# A nanobody against a tagatose-bisphosphate aldolase subunit

The target was the non-catalytic subunit of a class II D-tagatose-bisphosphate aldolase from Gammaproteobacteria, possibly just one domain of it.

Target sequence: PLCLKVGPALTFALREALFSLAAIEEELVPAKACSGLRQVLENVMLDRPEYWQSHYHGDGNARRLARGYSYSDRVRYYWPDSQIDDAFAHLVRNLADSPIPLPLISQYLPLQYVKVRSGELQPTPRELIINHIQDILAQYHTACEGQ

Starting nanobody: QVQLVESGGGLVQAGDSLRLSCAASGRTFSFLSMAWFRQAPGKEREFVAAINWIFGTTYYADSVRGRFTISKDNAKNTVNLRMNSLKSEDTAIYYCAASKELSRQLSRRPEWIDYWGQGTQVTVSS

Backbone model:
Amino acid sequence: PLCLKVGPALTFALREALFSLAAIEEELVPAKACSGLRQVLENVMLDRPEYWQSHYHGDGNARRLARGYSYSDRVRYYWPDSQIDDAFAHLVRNLADSPIPLPLISQYLPLQYVKVRSGELQPTPRELIINHIQDILAQYHTACEGQ
Amino acid sequence: QVQLVESGGGLVQAGDSLRLSCAASGRTFSFLSMAWFRQAPGKEREFVAAINWIFGTTYYADSVRGRFTISKDNAKNTVNLRMNSLKSEDTAIYYCAASKELSRQLSRRPEWIDYWGQGTQVTVSS
């Protein structure tokens, strides 16, 4: 196809959705009961740096920000790690007990907020993640056609 | 609604390899975790292998680890199970399964499966 490398946009979009859900969790769940997804990711990447170390540069803070937020998403190589997978499962369980409040959806997933409010989208972790990814894919499709 | 259709079953001898394929209909295949279960005569349906949609992580029952490989092709809407070093204990009806659940634990339990295929017979003779 005319547009190349949709894969990196997909993994970046996945990270966006998961970090948004982790931020929502931190507002809803006491710290001791939180999944710790963001910290687990950071710790795993520090413990096994081979997928980011040659790509991210600068001082300690610059590299910490790059590990979590760089557009050249090196987190993508770590998602299958068992500690990260377990933290994600914990996050999903914490958010499954009750509907995610609209104010948090509007803050962290604003495009999905509009759809939840209209009844078009259910405010569950699965539906929010998929819809966010689909929005990004649709943007790439539109951009390819506009070229 | 997703429909799942298995193929590739048959009669083989112990030590042989076999490849099962499952074709899926529907637009949401990319967002489904896929699994294979099996059921031998007189036994309950048991988990064999799964691949989650979100991370691509694979999971295997201990009895098949190292011998079986699950893979998922979102472009072709298929999931495959390559079975090497087959044993008579692998004789069973093999079912393709799909789950909407995000938790890896739940996709490995039959009560949490959203869609089932019809099954394909694998018979391994000595």

The site was almost entirely helical. It comprised target L14 and L18, a stretch from W79 to V92 that included the acidic D85 and D86, and a helix running from P125 to Q134. Residues are numbered sequentially along each chain, not by an antibody scheme.

All structures and outcomes here came from computational prediction, and none was verified experimentally. Each round was built on, and compared with, the best design up to that point, called the parent.

## The hydrophobic face of the site

Round 1 combined F55K and T57W in CDR2. Binder F55 had packed against target L14, L18, W79, D85 and F88, while T57 only grazed P80 and D85. Predicted affinity was far lower, and the variant could not be placed reliably. A charged lysine probably suited the largely nonpolar pocket poorly, although the bulky tryptophan may also have interfered.

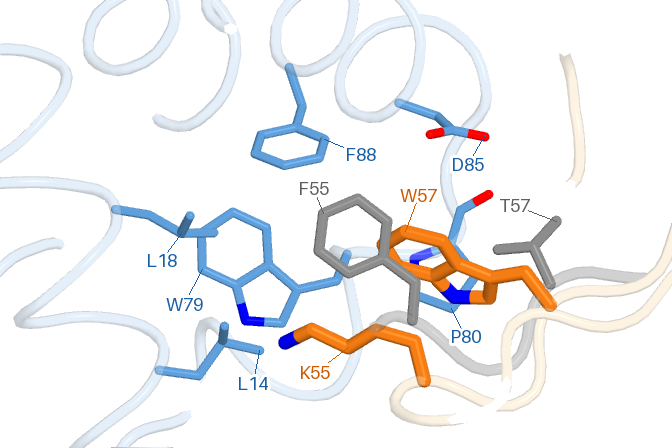
F55K and T57W overlaid on the parent's pose near target L14, L18, W79, P80, D85 and F88, with old side chains gray, new ones orange and target residues blue. In every panel, a dashed line is a polar contact in that particular model; the text goes by what most predictions agree on, which may be fewer bonds.

Round 2 made F31L in CDR1. Binder F31 had rested on target I130 and Q134, with a backbone hydrogen bond to R126. The modelled interaction became much weaker, and no dependable binding mode emerged. Leucine kept the hydrophobic character, so the broad, flat shape of the ring seemed to matter against this helix.

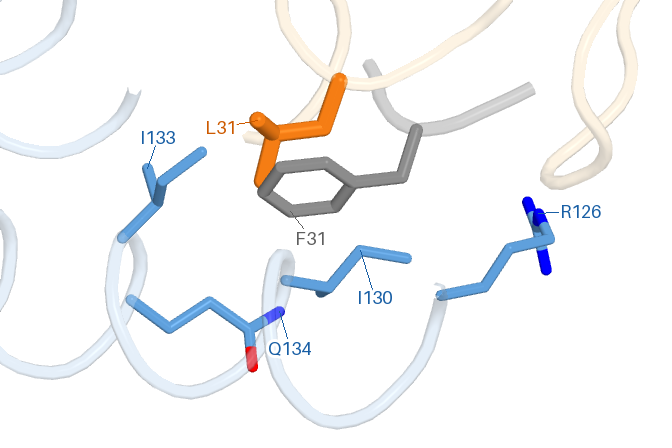
F31L beside target R126, I130, I133 and Q134.

In round 3, L102Y changed the CDR3 leucine that sat among target F88, V92, P125 and R126. The mutation was expected to reduce affinity sharply, and it left the nanobody's position uncertain. Tyrosine was perhaps too long and rigid for a space between helices, and it brought a hydroxyl into mostly nonpolar surroundings.

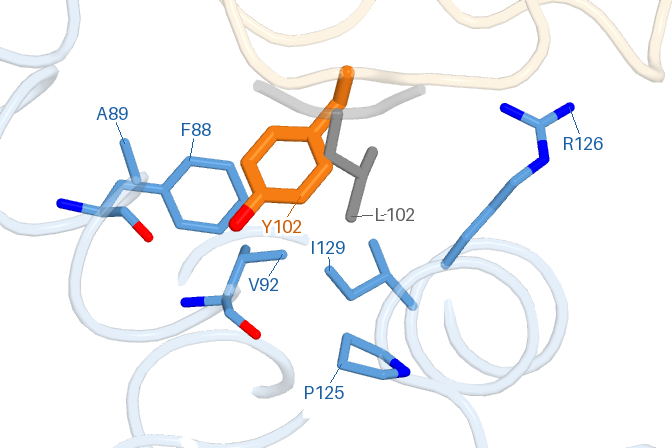
L102Y overlaid on the parent's pose among target F88, A89, V92, P125, R126 and I129.

Round 4 paired F55L with L102F, altering both the ring in the target's L14/L18/W79 pocket and the leucine against target F88 and V92. Predicted affinity fell steeply, with no trustworthy complex to inspect. Both residues stayed hydrophobic, but one site may have been underfilled and the other crowded. Their effects could not be separated.

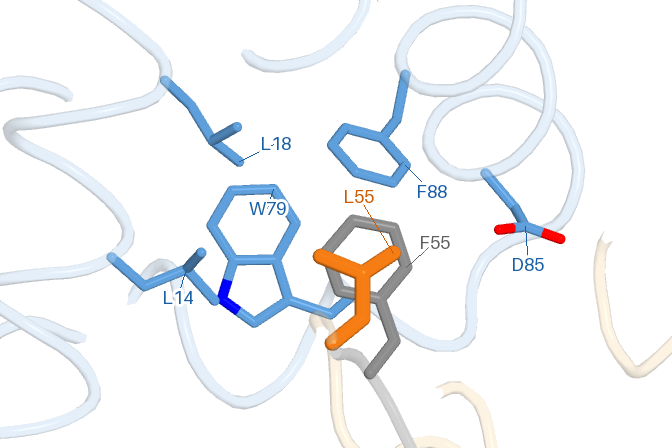
F55L with target L14, L18, W79, D85 and F88.

## CDR2 and CDR1 near target L14 and R126

Round 5 tested I54L, at a CDR2 isoleucine that packed against target L14, F88 and I129. The modelled interaction was far weaker, and the binder found no convincing placement. These isomers differ only in where they branch, which suggested that the fit, or the shape of the loop, depended on more than hydrophobic volume.

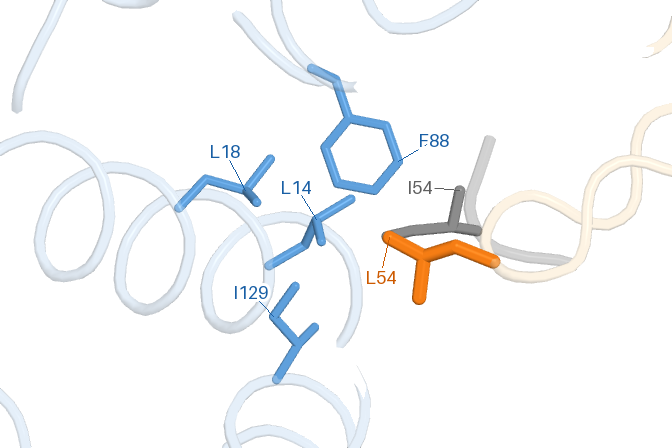
I54L among target L14, L18, F88 and I129.

Round 6 returned to the same contact with target L14, F88 and I129 through I54V. Predicted affinity was again much lower, and the docking was unresolved. Valine retained isoleucine's branching next to the backbone but was a carbon shorter. Taken with round 5, this implied that the position needed both the branching and the reach.

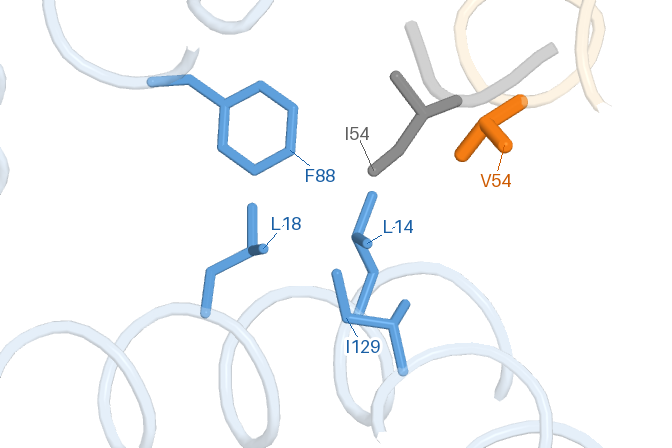
I54V overlaid on the parent's pose beside target L14, L18, F88 and I129.

The mutation in round 7 was L32V, in CDR1, where the leucine had only brushed target R126. It was expected to reduce affinity greatly, and no reliable pose was obtained. So faint a contact did not explain the loss. Binder L32 may instead have supported the loop that presented its neighbour F31.

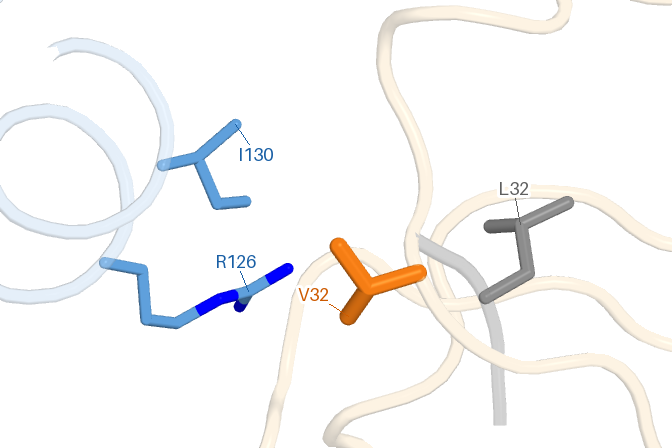
L32V near target R126 and I130.

Round 8 introduced N52R and I54M. Binder N52 had made marginal contact with target D85, and I54 had been seated against L14, F88 and I129. The modelled interaction weakened severely. In a shifted pose, R52 formed a salt bridge with target D85, but M54 merely skimmed L14. Binder F31 lost its hydrogen bond to target R126 and its packing on I130, and binder Y59 lost its hydrogen bond to D85. The new ion pair apparently could not offset these losses, whichever mutation caused the shift.

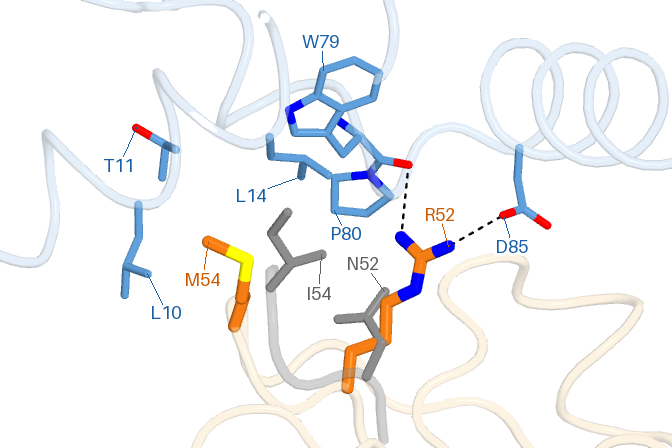
I54M and N52R, with the parent overlaid on the new pose, near target L10, T11, L14, W79, P80 and D85.

## The R126 helix and the acidic patch

Round 9 brought together F31Y, at the ring lying on target I130 and Q134, and N52D, at the asparagine bordering target D85. Predicted affinity dropped a long way, and the arrangement of the two chains was unclear. The tyrosine hydroxyl may have been hard to accommodate, and the aspartate may have repelled D85, but this round could not apportion the damage.

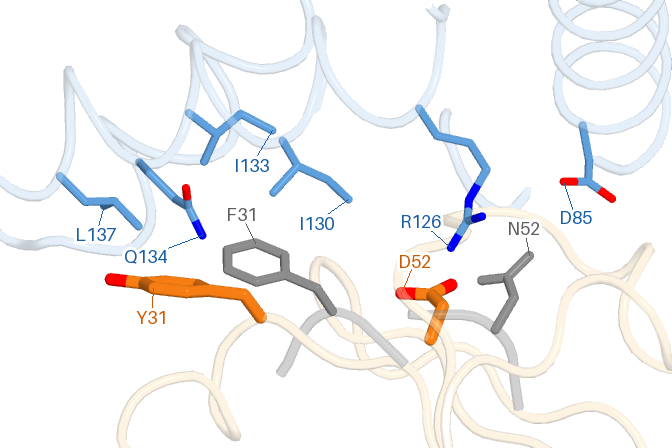
F31Y and N52D with target D85, R126, I130, I133, Q134 and L137.

In round 10, F31G was accompanied by R104K. Binder F31 had contacted target R126, I130 and Q134, and R104 in CDR3 had formed a salt bridge with target D86. The pair was expected to reduce affinity heavily and gave no credible bound structure. Glycine removed the ring and probably loosened the backbone that bonded to R126. Lysine kept the positive charge, and its own effect remained unknown.

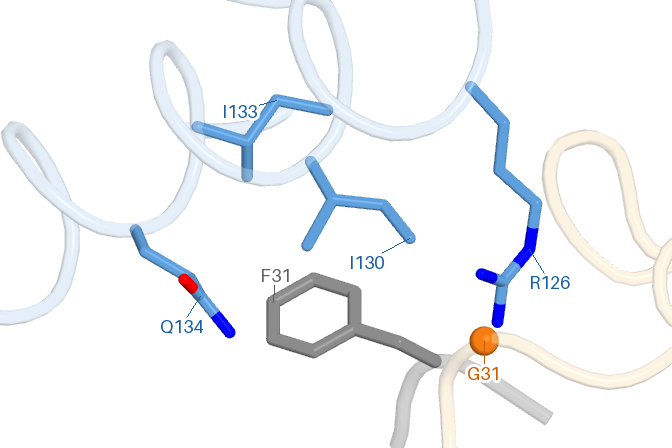
F31G beside target R126, I130, I133 and Q134.

Round 11 took N52D alone, at the light contact with target D85. Predicted affinity was lower, though by less than in round 9. The new carboxylate lay close to that of D85 and the pose moved, taking binder I54 off target I129 and binder L102 off V92 and P125. Repulsion at the edge had plausibly disturbed the hydrophobic centre. The larger loss in round 9 suggested that F31Y had added a cost of its own.

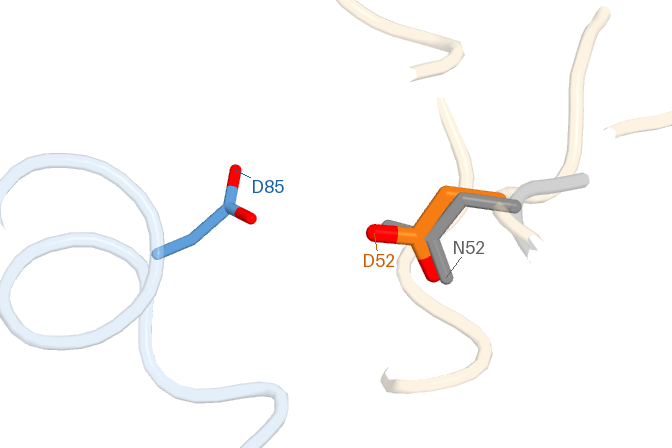
N52D next to target D85.

## CDR2 and the surroundings of target D85

Round 12 combined F55V with T57D. The phenylalanine had filled the pocket lined by target L14, L18, W79 and F88, and the threonine had lain at the fringe of P80 and D85. A much weaker modelled interaction resulted, without a well-defined pose. Valine would probably leave much of the pocket empty, and aspartate could put another negative charge near D85. Either might have been responsible.

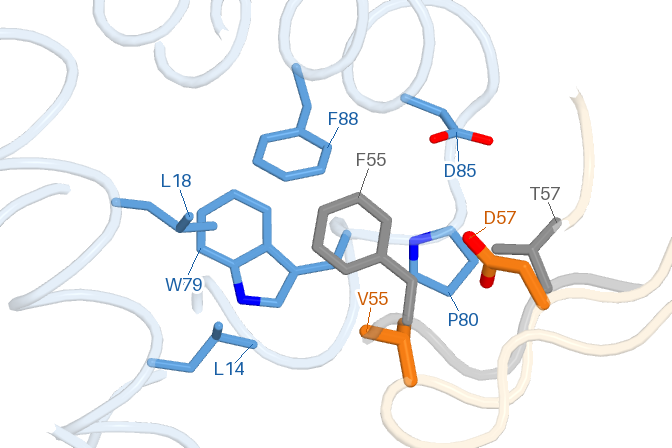
F55V and T57D overlaid on the parent's pose near target L14, L18, W79, P80, D85 and F88.

Round 13 made W53I and Y59F. Binder W53 had leaned on target I130, and Y59 had hydrogen-bonded to target D85. Predicted affinity was far below the parent's, and the binding geometry could not be established. Isoleucine offered less surface than the indole, while phenylalanine lacked the tyrosine hydroxyl. Neither change was tested alone.

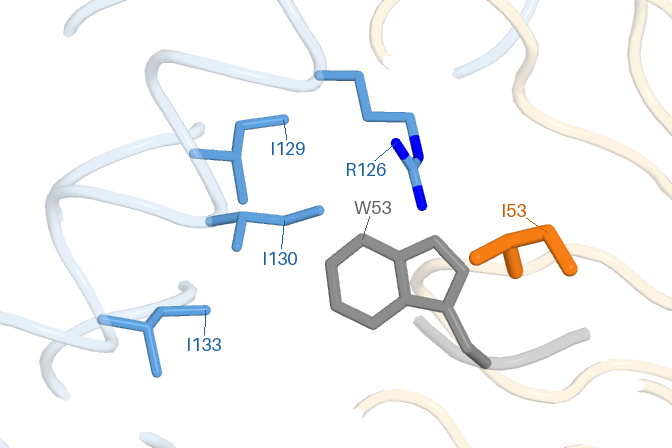
W53I near target R126, I129, I130 and I133.

For round 14, F55I replaced the ring packed against target L14, L18, W79 and F88, and Y59E replaced the hydrogen-bond partner of target D85. Together they were expected to reduce affinity drastically, and no placement was convincing. Every replacement of F55 had now accompanied a large loss, consistent with a need for the ring, although a second mutation had always been present.

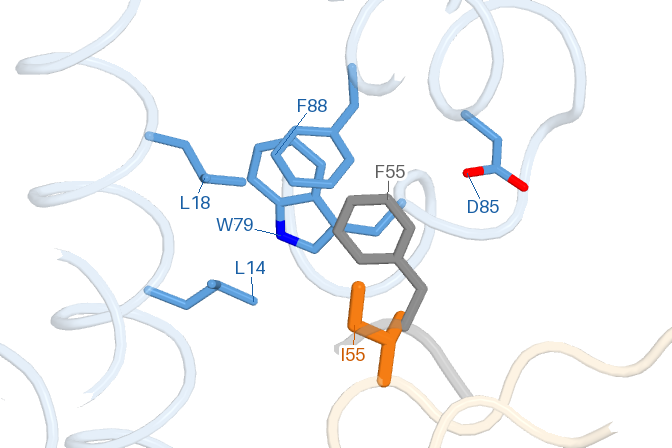
F55I overlaid on the parent's pose among target L14, L18, W79, D85 and F88.

Round 15 paired N52S with S107R. Binder N52 had been just within reach of target D85, and S107 in CDR3 had no persistent contact with the target. Predicted affinity was higher, and this variant became the parent. Neither new side chain touched the target consistently, so the contacts did not explain the gain. A small, neutral serine may have fitted near D85 more easily than arginine or aspartate had, or R107 may have added long-range attraction to the acidic patch. Both mutations were carried forward.

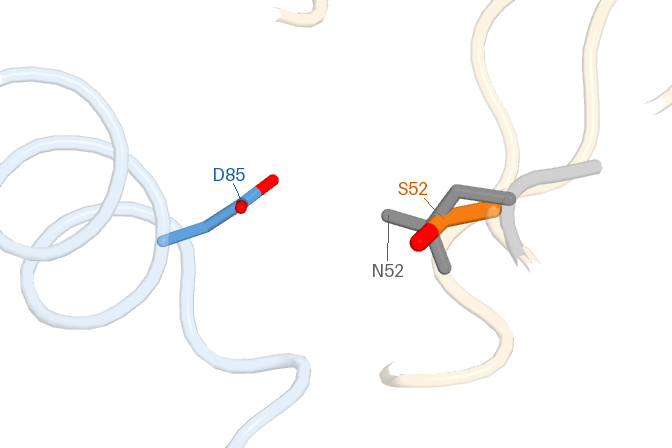
N52S near target D85.

Round 16 added Y59D to that parent, replacing the tyrosine that had hydrogen-bonded to target D85. The modelled interaction became stronger, and the mutation was kept. D59 made no lasting contact with the target, which left the improvement unexplained. The hydrogen bond was evidently dispensable in this background, and the short aspartate may have stayed clear of D85. That pointed to W53I and F55I as the likelier causes in rounds 13 and 14, though those rounds had a different parent and different residues at position 59.

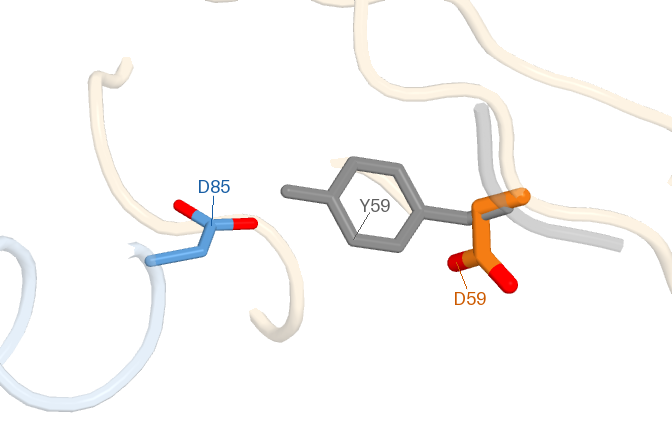
Y59D in relation to target D85.

## The complex and what the target wants

The best design overall came from round 16 and carried N52S, Y59D and S107R.

Final nanobody: QVQLVESGGGLVQAGDSLRLSCAASGRTFSFLSMAWFRQAPGKEREFVAAISWIFGTTDYADSVRGRFTISKDNAKNTVNLRMNSLKSEDTAIYYCAASKELSRQLRRRPEWIDYWGQGTQVTVSS

Its predicted affinity was higher than that of the starting design, and the interface was modelled with moderate confidence. The original hydrophobic contacts remained. Binder F31 and W53 now also packed against target I133, and binder R104 formed salt bridges with both D85 and D86.

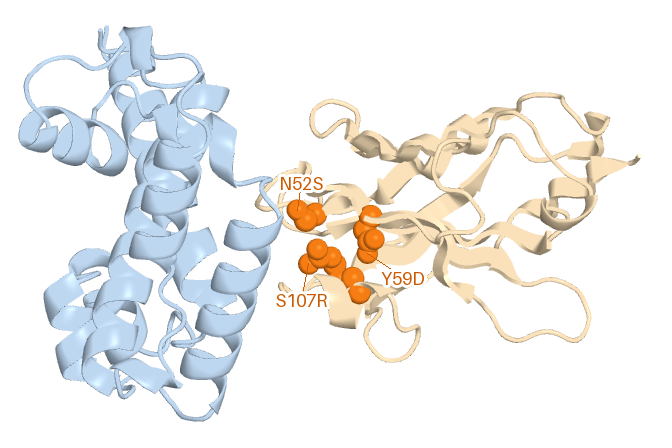
The whole final complex, with the target pale blue, the binder pale orange and the side chains that differ from the start as orange spheres.

The predictions favored a closely fitted hydrophobic core. Single mutations gave the clearest evidence: they supported phenylalanine at binder position 31 against the target's I130 helix, isoleucine at 54 against L14, F88 and I129, leucine at 102 among F88, V92 and P125, and leucine at 32 despite its minimal contact. Paired mutations suggested keeping the aromatic F55 in the L14/L18/W79 pocket and W53 over I130. Around this core, the backbones of binder F31 and K100 hydrogen-bonded to target R126, and R104 supplied a positive charge for the acidic patch.

The predictions disfavored even conservative swaps within the core, a negative charge at binder position 52 beside target D85, and a salt bridge gained at the expense of packing. They favored S52 together with R107, and D59 alongside them, all at positions that ended up without steady target contact.